Researcher: The site on this bacterial acylphosphatase has a small nonpolar patch bordered by glutamates and arginines. How can a helical minibinder cover the patch while accommodating those charges?
The target is: MAQQRILVSGRVQGVGYRDWVVRTAQRGGLTGWVRNLRDGRVEILAAGEDTALGLFVEACREGPPMARVEHVDSEAVPEDKAHKGFTKRFTA
The starting binder is: EEDEEEEGGSKSDRRRRAIRKIMPQIVLLVEVAKRFLRRVRRRGGPTEQDRARARTIRKLALQALKEMEEEIEEAEEEE

Predicted complex (target, then binder):
Amino acid sequence: MAQQRILVSGRVQGVGYRDWVVRTAQRGGLTGWVRNLRDGRVEILAAGEDTALGLFVEACREGPPMARVEHVDSEAVPEDKAHKGFTKRFTA
Amino acid sequence: EEDEEEEGGSKSDRRRRAIRKIMPQIVLLVEVAKRFLRRVRRRGGPTEQDRARARTIRKLALQALKEMEEEIEEAEEEE
Repeated sequence: MAQQRILVSGRVQGVGYRDWVVRTAQRGGLTGWVRNLRDGRVEILAAGEDTALGLFVEACREGPPMARVEHVDSEAVPEDKAHKGFTKRFTA
Repeated sequence: EEDEEEEGGSKSDRRRRAIRKIMPQIVLLVEVAKRFLRRVRRRGGPTEQDRARARTIRKLALQALKEMEEEIEEAEEEE
């Protein structure tokens, strides 16, 4: 089990990106959350199996059809608490 | 005298658990591969960045398939 913090840049807000992330993470068996950032990026915290996390990060580089993903940064972070499901969070 | 499917519950449970472990990775793999190939086709061929991404996707795909084989072997060898 691993946890990744993923920052997505580009035309990724207002294009269904967060909803797409929630559905994709759920299908991939991942837990965590997604939110918009005030600087225009999308932030994701995802936990699950290492291989599924890697595939999920690659999926985030594509996103939904209306999105234009320009950059994805991903870093491993310590598991500090269990996540229940995969949800959207308020903009930070 | 002919008992069919009475003991299928235990085998069925092991199979269901193996599928639950494998299915999420395969679903993500298919989605990643389809979207990547669609993008490369629209572009008229792969760029250097696309080749680097293909190597990453290949590595993840091989790992997922290896894990799938291991889960199947474990599910079949239970007695």

Modeller: All structures and outcomes here are predictions, with nothing measured in a lab. At the start, the binder's first helix lays Leu28, Leu29 and Val32 across the target surface around Leu55 and Ala59. Its second helix adds Leu60, and binder Arg39 and Arg53 pair with target Glu62.

Researcher: What do Q25N and L28F do to the binder?

Modeller: Computed binding goes down. Asn25 trades target Thr51 for Leu55, while Phe28 reaches target Thr24 but gives up Ala52. The binder also loses contacts with target Trp20 and Arg27, so the larger ring may shift the helix, though either mutation could be responsible.

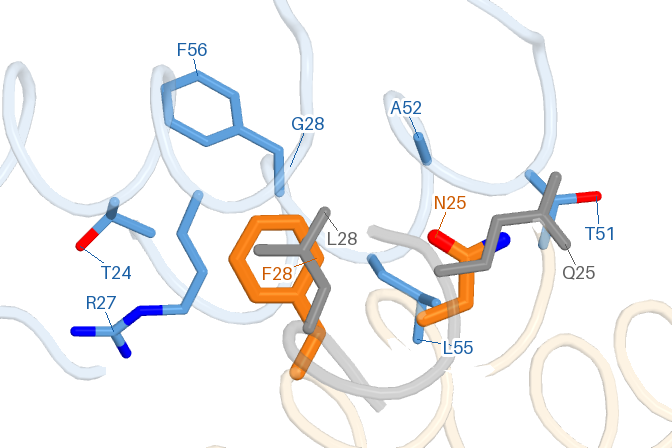
L28F and Q25N near target Gly28, Ala52 and Leu55, with old side chains gray, new ones orange and target residues blue. Only one of the repeated predictions is pictured each time, with dashes for its possible hydrogen bonds; only those that persist from model to model count as bonds in the text.

Researcher: And I72L, in the second helix?

Modeller: It is expected to help, and this mutant becomes the working design. Neither side chain steadily touches the target, and binder Glu31 loses its hydrogen bond to target Trp20, so contacts don't explain the gain. Leucine's greater helix propensity might contribute.

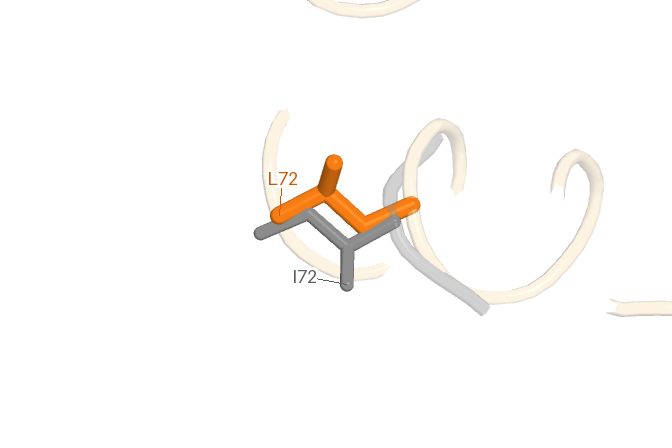
I72L, with no target residue close enough to draw.

Researcher: What about L29N?

Modeller: Predicted binding is far weaker. Leu29 rests against target Leu55, and with asparagine the binder has no reliable placement. A short polar amide is probably a poor cover for that hydrophobic side chain.

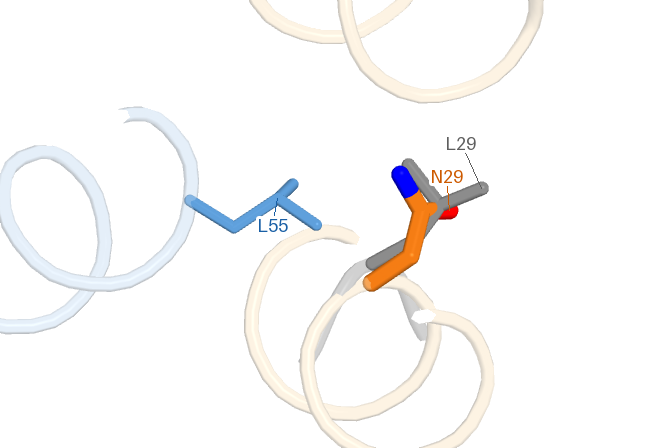
L29N beside target Leu55.

Researcher: How do Q25V and L29I fare?

Modeller: The calculation disfavors them. Ile29 still meets target Leu55, but Val25 only grazes the surface, and binder Leu28 loses target Phe56. Binder Ile57 and Ala64 gain contacts without making up the difference. Both new residues are beta-branched, which may suit the helix less well.

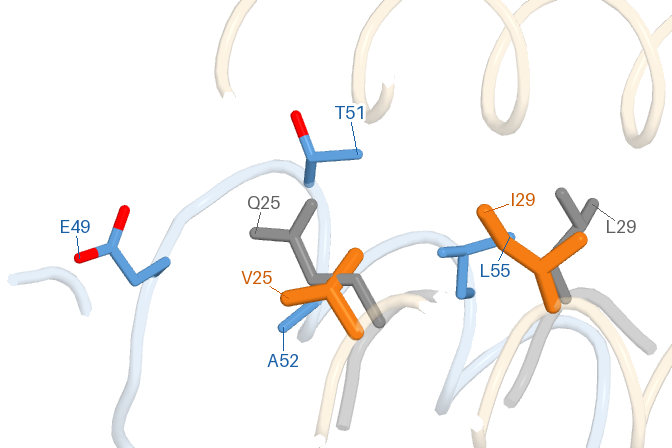
Q25V and L29I near target Thr51, Ala52 and Leu55.

Researcher: And R35V with E69A?

Modeller: This mutant is predicted to bind more tightly, so both mutations join Leu72 in the working design. Val35 gives up arginine's hydrogen bond to the target's Gly63 backbone, but keeps Glu62 and adds Ala59. Binder Arg38 and Arg42 now reach target Pro65, and Glu31 regains target Trp20. The smaller residue may let the helix settle closer, although Ala69, away from the interface, could also contribute.

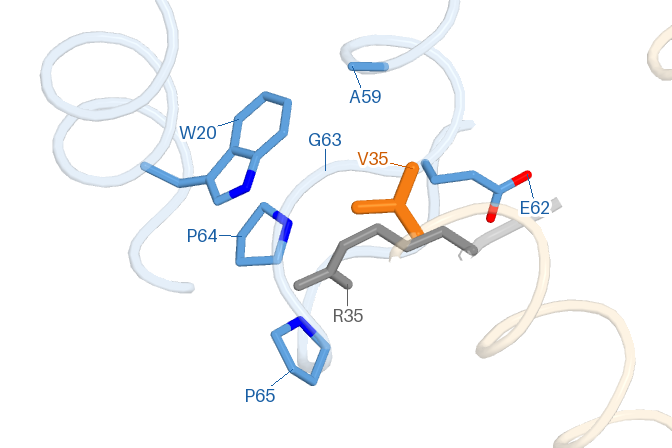
R35V near target Ala59, Glu62 and Gly63.

Researcher: What does L29K do?

Modeller: Computed binding drops sharply, and no convincing complex emerges. Lysine brings a charge where leucine covered target Leu55. Together with the asparagine result, this suggests the position needs a nonpolar side chain.

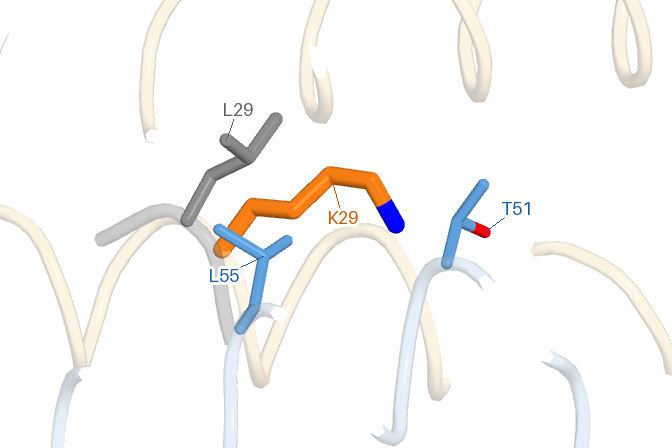
L29K near target Thr51 and Leu55.

Researcher: What of T56V and I57M?

Modeller: They are expected to hurt considerably. Val56 touches target Glu58 as threonine did, but Met57 loses isoleucine's contact with it. Binder Val32 also parts from target Leu55. The packing seems to loosen despite new polar contacts from binder Arg39 and Arg53.

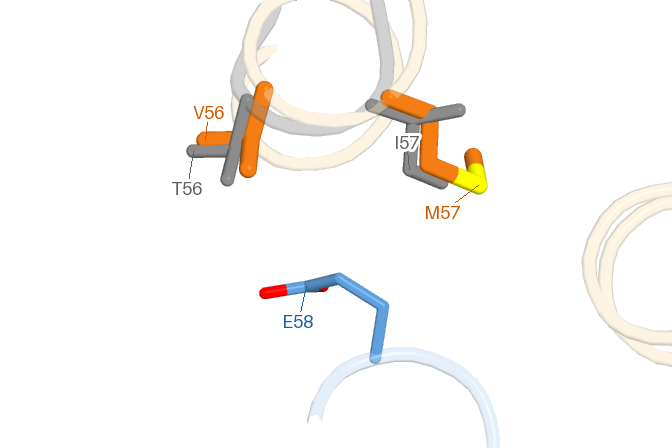
T56V and I57M beside target Glu58.

Researcher: And I57K alone?

Modeller: The calculation strongly disfavors it. Lys57 keeps the contact with target Glu58 and adds a salt bridge to Glu62, but binder Glu31 and Arg42 lose their hydrogen bonds to the target. Isoleucine's shape may help seat the helices in a way an extra ion pair cannot replace.

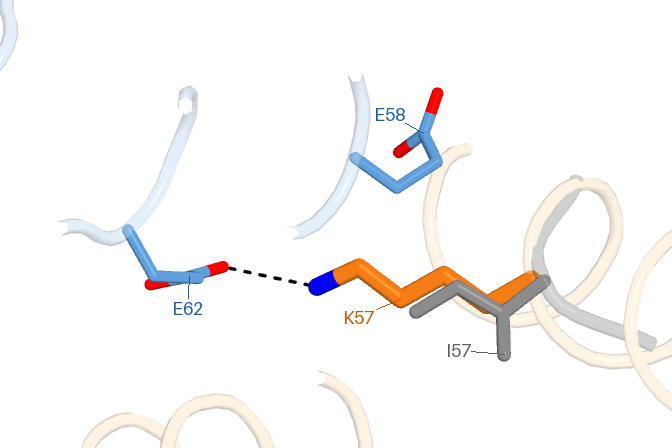
I57K near target Glu58 and Glu62.

Researcher: What happens with K21W and R53L?

Modeller: Predicted binding is much weaker, with no dependable pose. Lys21 has no lasting target contact, whereas Arg53 lies against target Arg61 and pairs with Glu62. Losing that charge pair is a plausible cause, but the tryptophan's effect can't be separated from it.

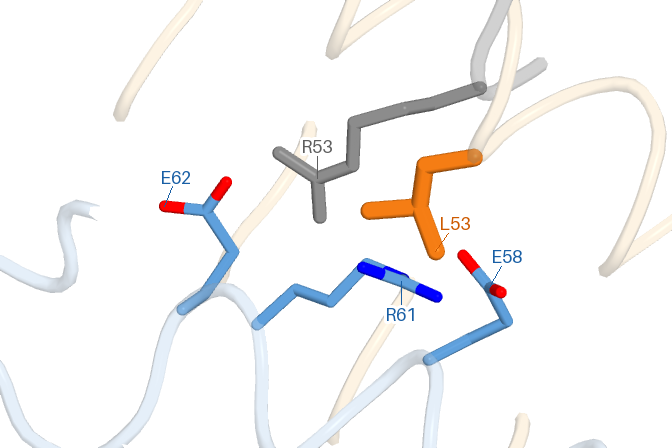
R53L laid onto the earlier design's pose, near target Glu58, Arg61 and Glu62.

Researcher: How about V35F with A64S?

Modeller: This mutant is predicted to bind far more weakly. Phe35 keeps target Glu62 but loses Ala59, and binder Arg38 and Arg42 let go of target Pro65. Ser64, like alanine, only brushes target Thr51 and Leu55. The ring may therefore be propping the helix away.

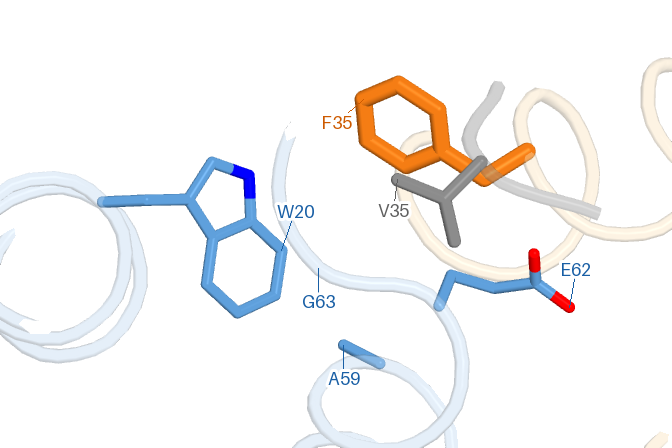
V35F near target Trp20, Ala59 and Glu62.

Researcher: And R38Q with I57V?

Modeller: Computed binding goes down a long way. Arg38 hydrogen-bonds to the target's Gly63 backbone and leans on Pro65, while the shorter Gln38 just skims that proline. Binder Arg42 loses its hydrogen bond too. Val57 still touches target Glu58, so the weakened hold on the loop is the more visible explanation, though not an isolated one.

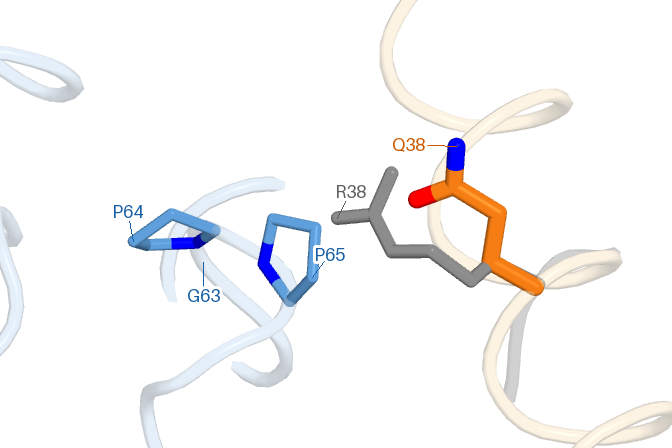
R38Q beside target Gly63, Pro64 and Pro65.

Researcher: What do Q25A and E71D give?

Modeller: Much weaker predicted binding. Ala25 sits against target Ala52, where glutamine made only light contact, and position 71 has no steady target contact either way. The binder's links to target Trp20 and Pro65 disappear, which these local changes don't readily explain. Aspartate's poor helix propensity is one possibility.

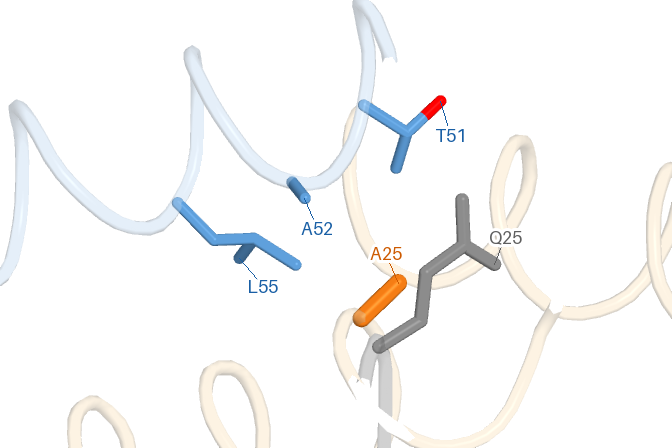
Q25A near target Thr51, Ala52 and Leu55.

Researcher: What about K21L and E31Q?

Modeller: The pair is expected to hurt. Leu21 comes just within reach of target Glu49, and Gln31 replaces glutamate's hydrogen bond to target Trp20 with glancing contacts. A neutral amide may accept the indole's hydrogen less well, but the binder also loses contacts at target Leu55 and Pro65.

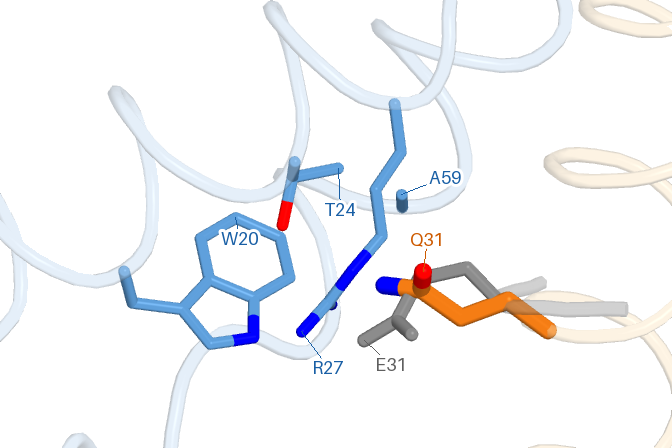
E31Q near target Trp20, Thr24 and Arg27.

Researcher: And V32E?

Modeller: It is heavily disfavored by the calculation, leaving the binder's position uncertain. Val32 nestles among target Leu55, Glu58 and Ala59. Glutamate would bury a charge there, close to the target's own acidic side chains.

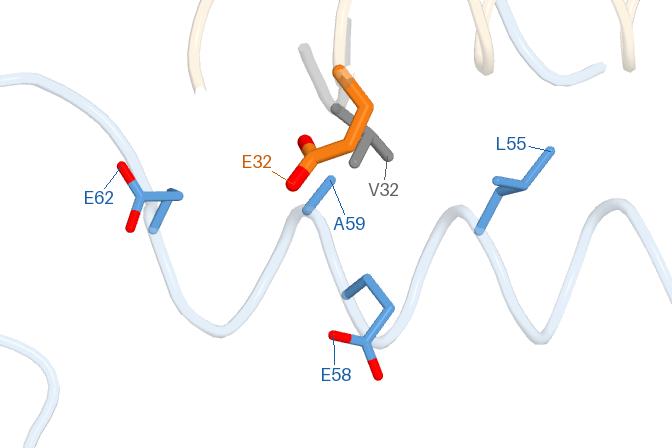
V32E among target Leu55, Glu58, Ala59 and Glu62.

Researcher: What of V32N with R38M?

Modeller: Computed binding falls steeply, again without a trustworthy pose. Asn32 puts a polar group in valine's snug spot, and methionine cannot make Arg38's hydrogen bond to the target's Gly63 backbone. Either could account for it.

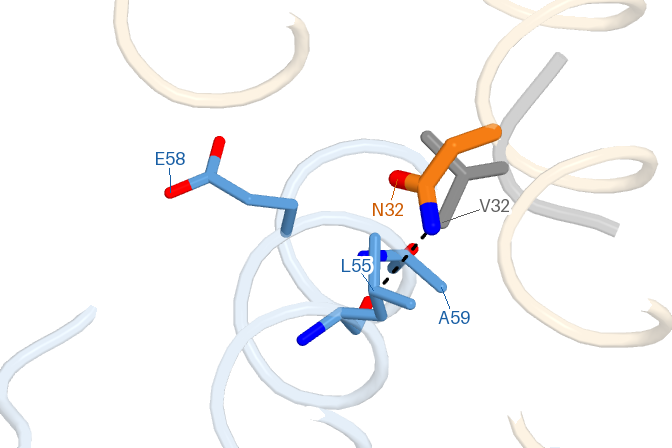
V32N near target Leu55, Glu58 and Ala59.

Researcher: How do A64T and E67Y do?

Modeller: Predicted binding is about the same, so the working design stays. Thr64 remains in light contact with target Thr51 and Leu55. Tyr67 drops glutamate's hydrogen bond to Thr51, while binder Gln25 gains one to target Glu49. This edge may be tolerant, or the effects may cancel.

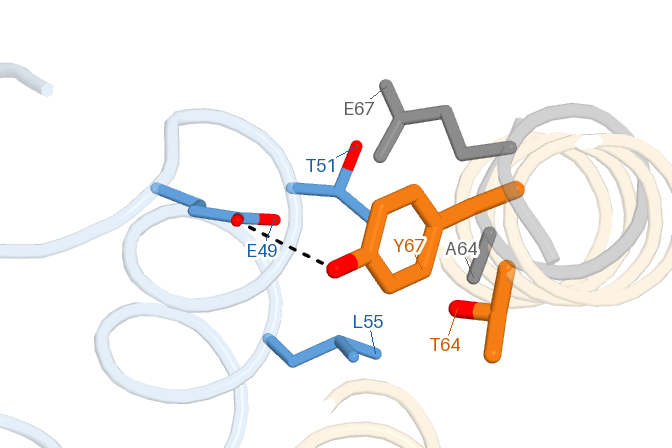
A64T and E67Y near target Glu49, Thr51 and Leu55.

Researcher: And R15L with Q25K?

Modeller: Computed binding goes up, and both enter the working design. Where glutamine only skimmed the surface, Lys25 forms a salt bridge with target Glu49, although binder Glu67 now lies near that same negative charge. Position 15 makes no steady target contact before or after. The new ion pair is the likelier cause, but no mutant tests it alone.

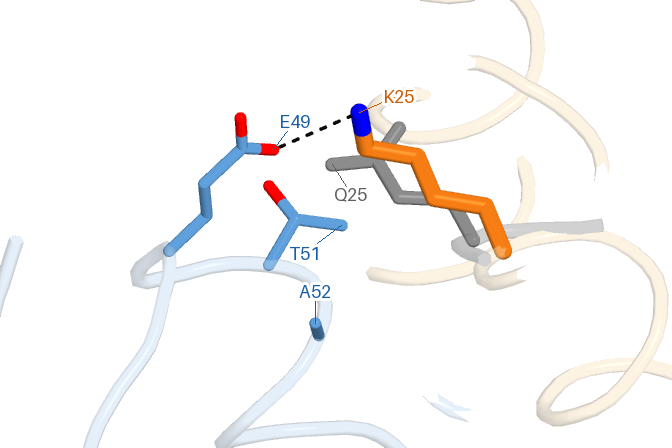
Q25K near target Glu49, Thr51 and Ala52.

Researcher: What do R53K and Q63F do?

Modeller: They are expected to hurt a great deal. Lys53 keeps the salt bridge to target Glu62 but loses arginine's packing against Arg61, and binder Arg39 and Ile57 lose packing contacts too. Phe63 touches target Thr51 as glutamine did. Arginine's flat guanidinium may offer more than charge, though the phenylalanine could share the blame.

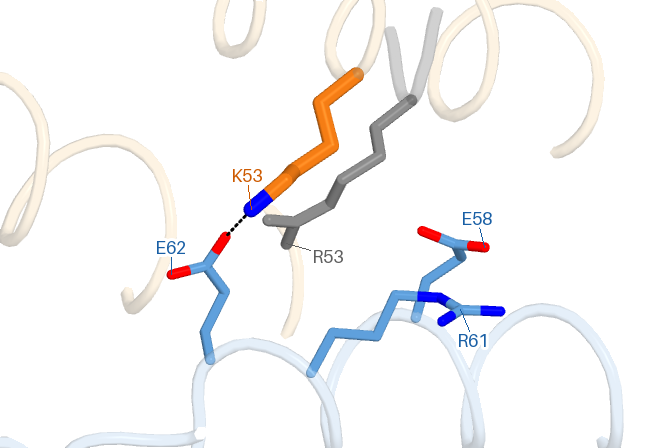
R53K near target Glu58, Arg61 and Glu62.

Researcher: Which design comes out best overall?

Modeller: The one carrying R15L, Q25K, R35V, E69A and I72L. It is predicted to bind far more tightly than the start, with a confidently modelled interface.
Its sequence is: EEDEEEEGGSKSDRLRRAIRKIMPKIVLLVEVAKVFLRRVRRRGGPTEQDRARARTIRKLALQALKEMAEELEEAEEEE

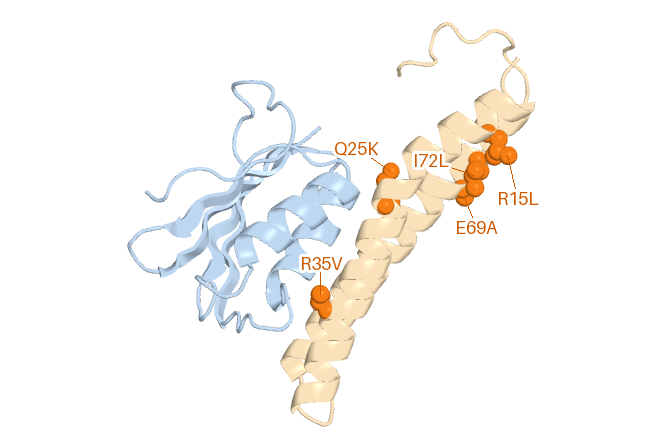
The final complex, with the target pale blue, the binder pale orange and side chains that differ from the start as orange spheres.

Researcher: So what does this target want from a binder?

Modeller: The predictions favor an aliphatic centre, with binder Leu28, Leu29, Val32 and Leu60 around target Leu55, a compact Val35 against target Ala59, and Ile57 beside target Glu58. Polar or charged residues at 29 and 32 are strongly disfavored, as is lysine at 57. Phenylalanine at 28 or 35 also fares poorly, though only in paired mutations.

Around that centre, the predictions favor long polar side chains matched to the target's rim. Binder Lys25 pairs with target Glu49, Arg39 and Arg53 with target Glu62, and Glu31 hydrogen-bonds to target Trp20. Binder Arg38 and Arg42 reach the target backbone at Gly63 and Pro65. Much of this evidence comes from double mutants, but it argues against shortening the arginines at 38 and 53, or trading close nonpolar packing for one more salt bridge.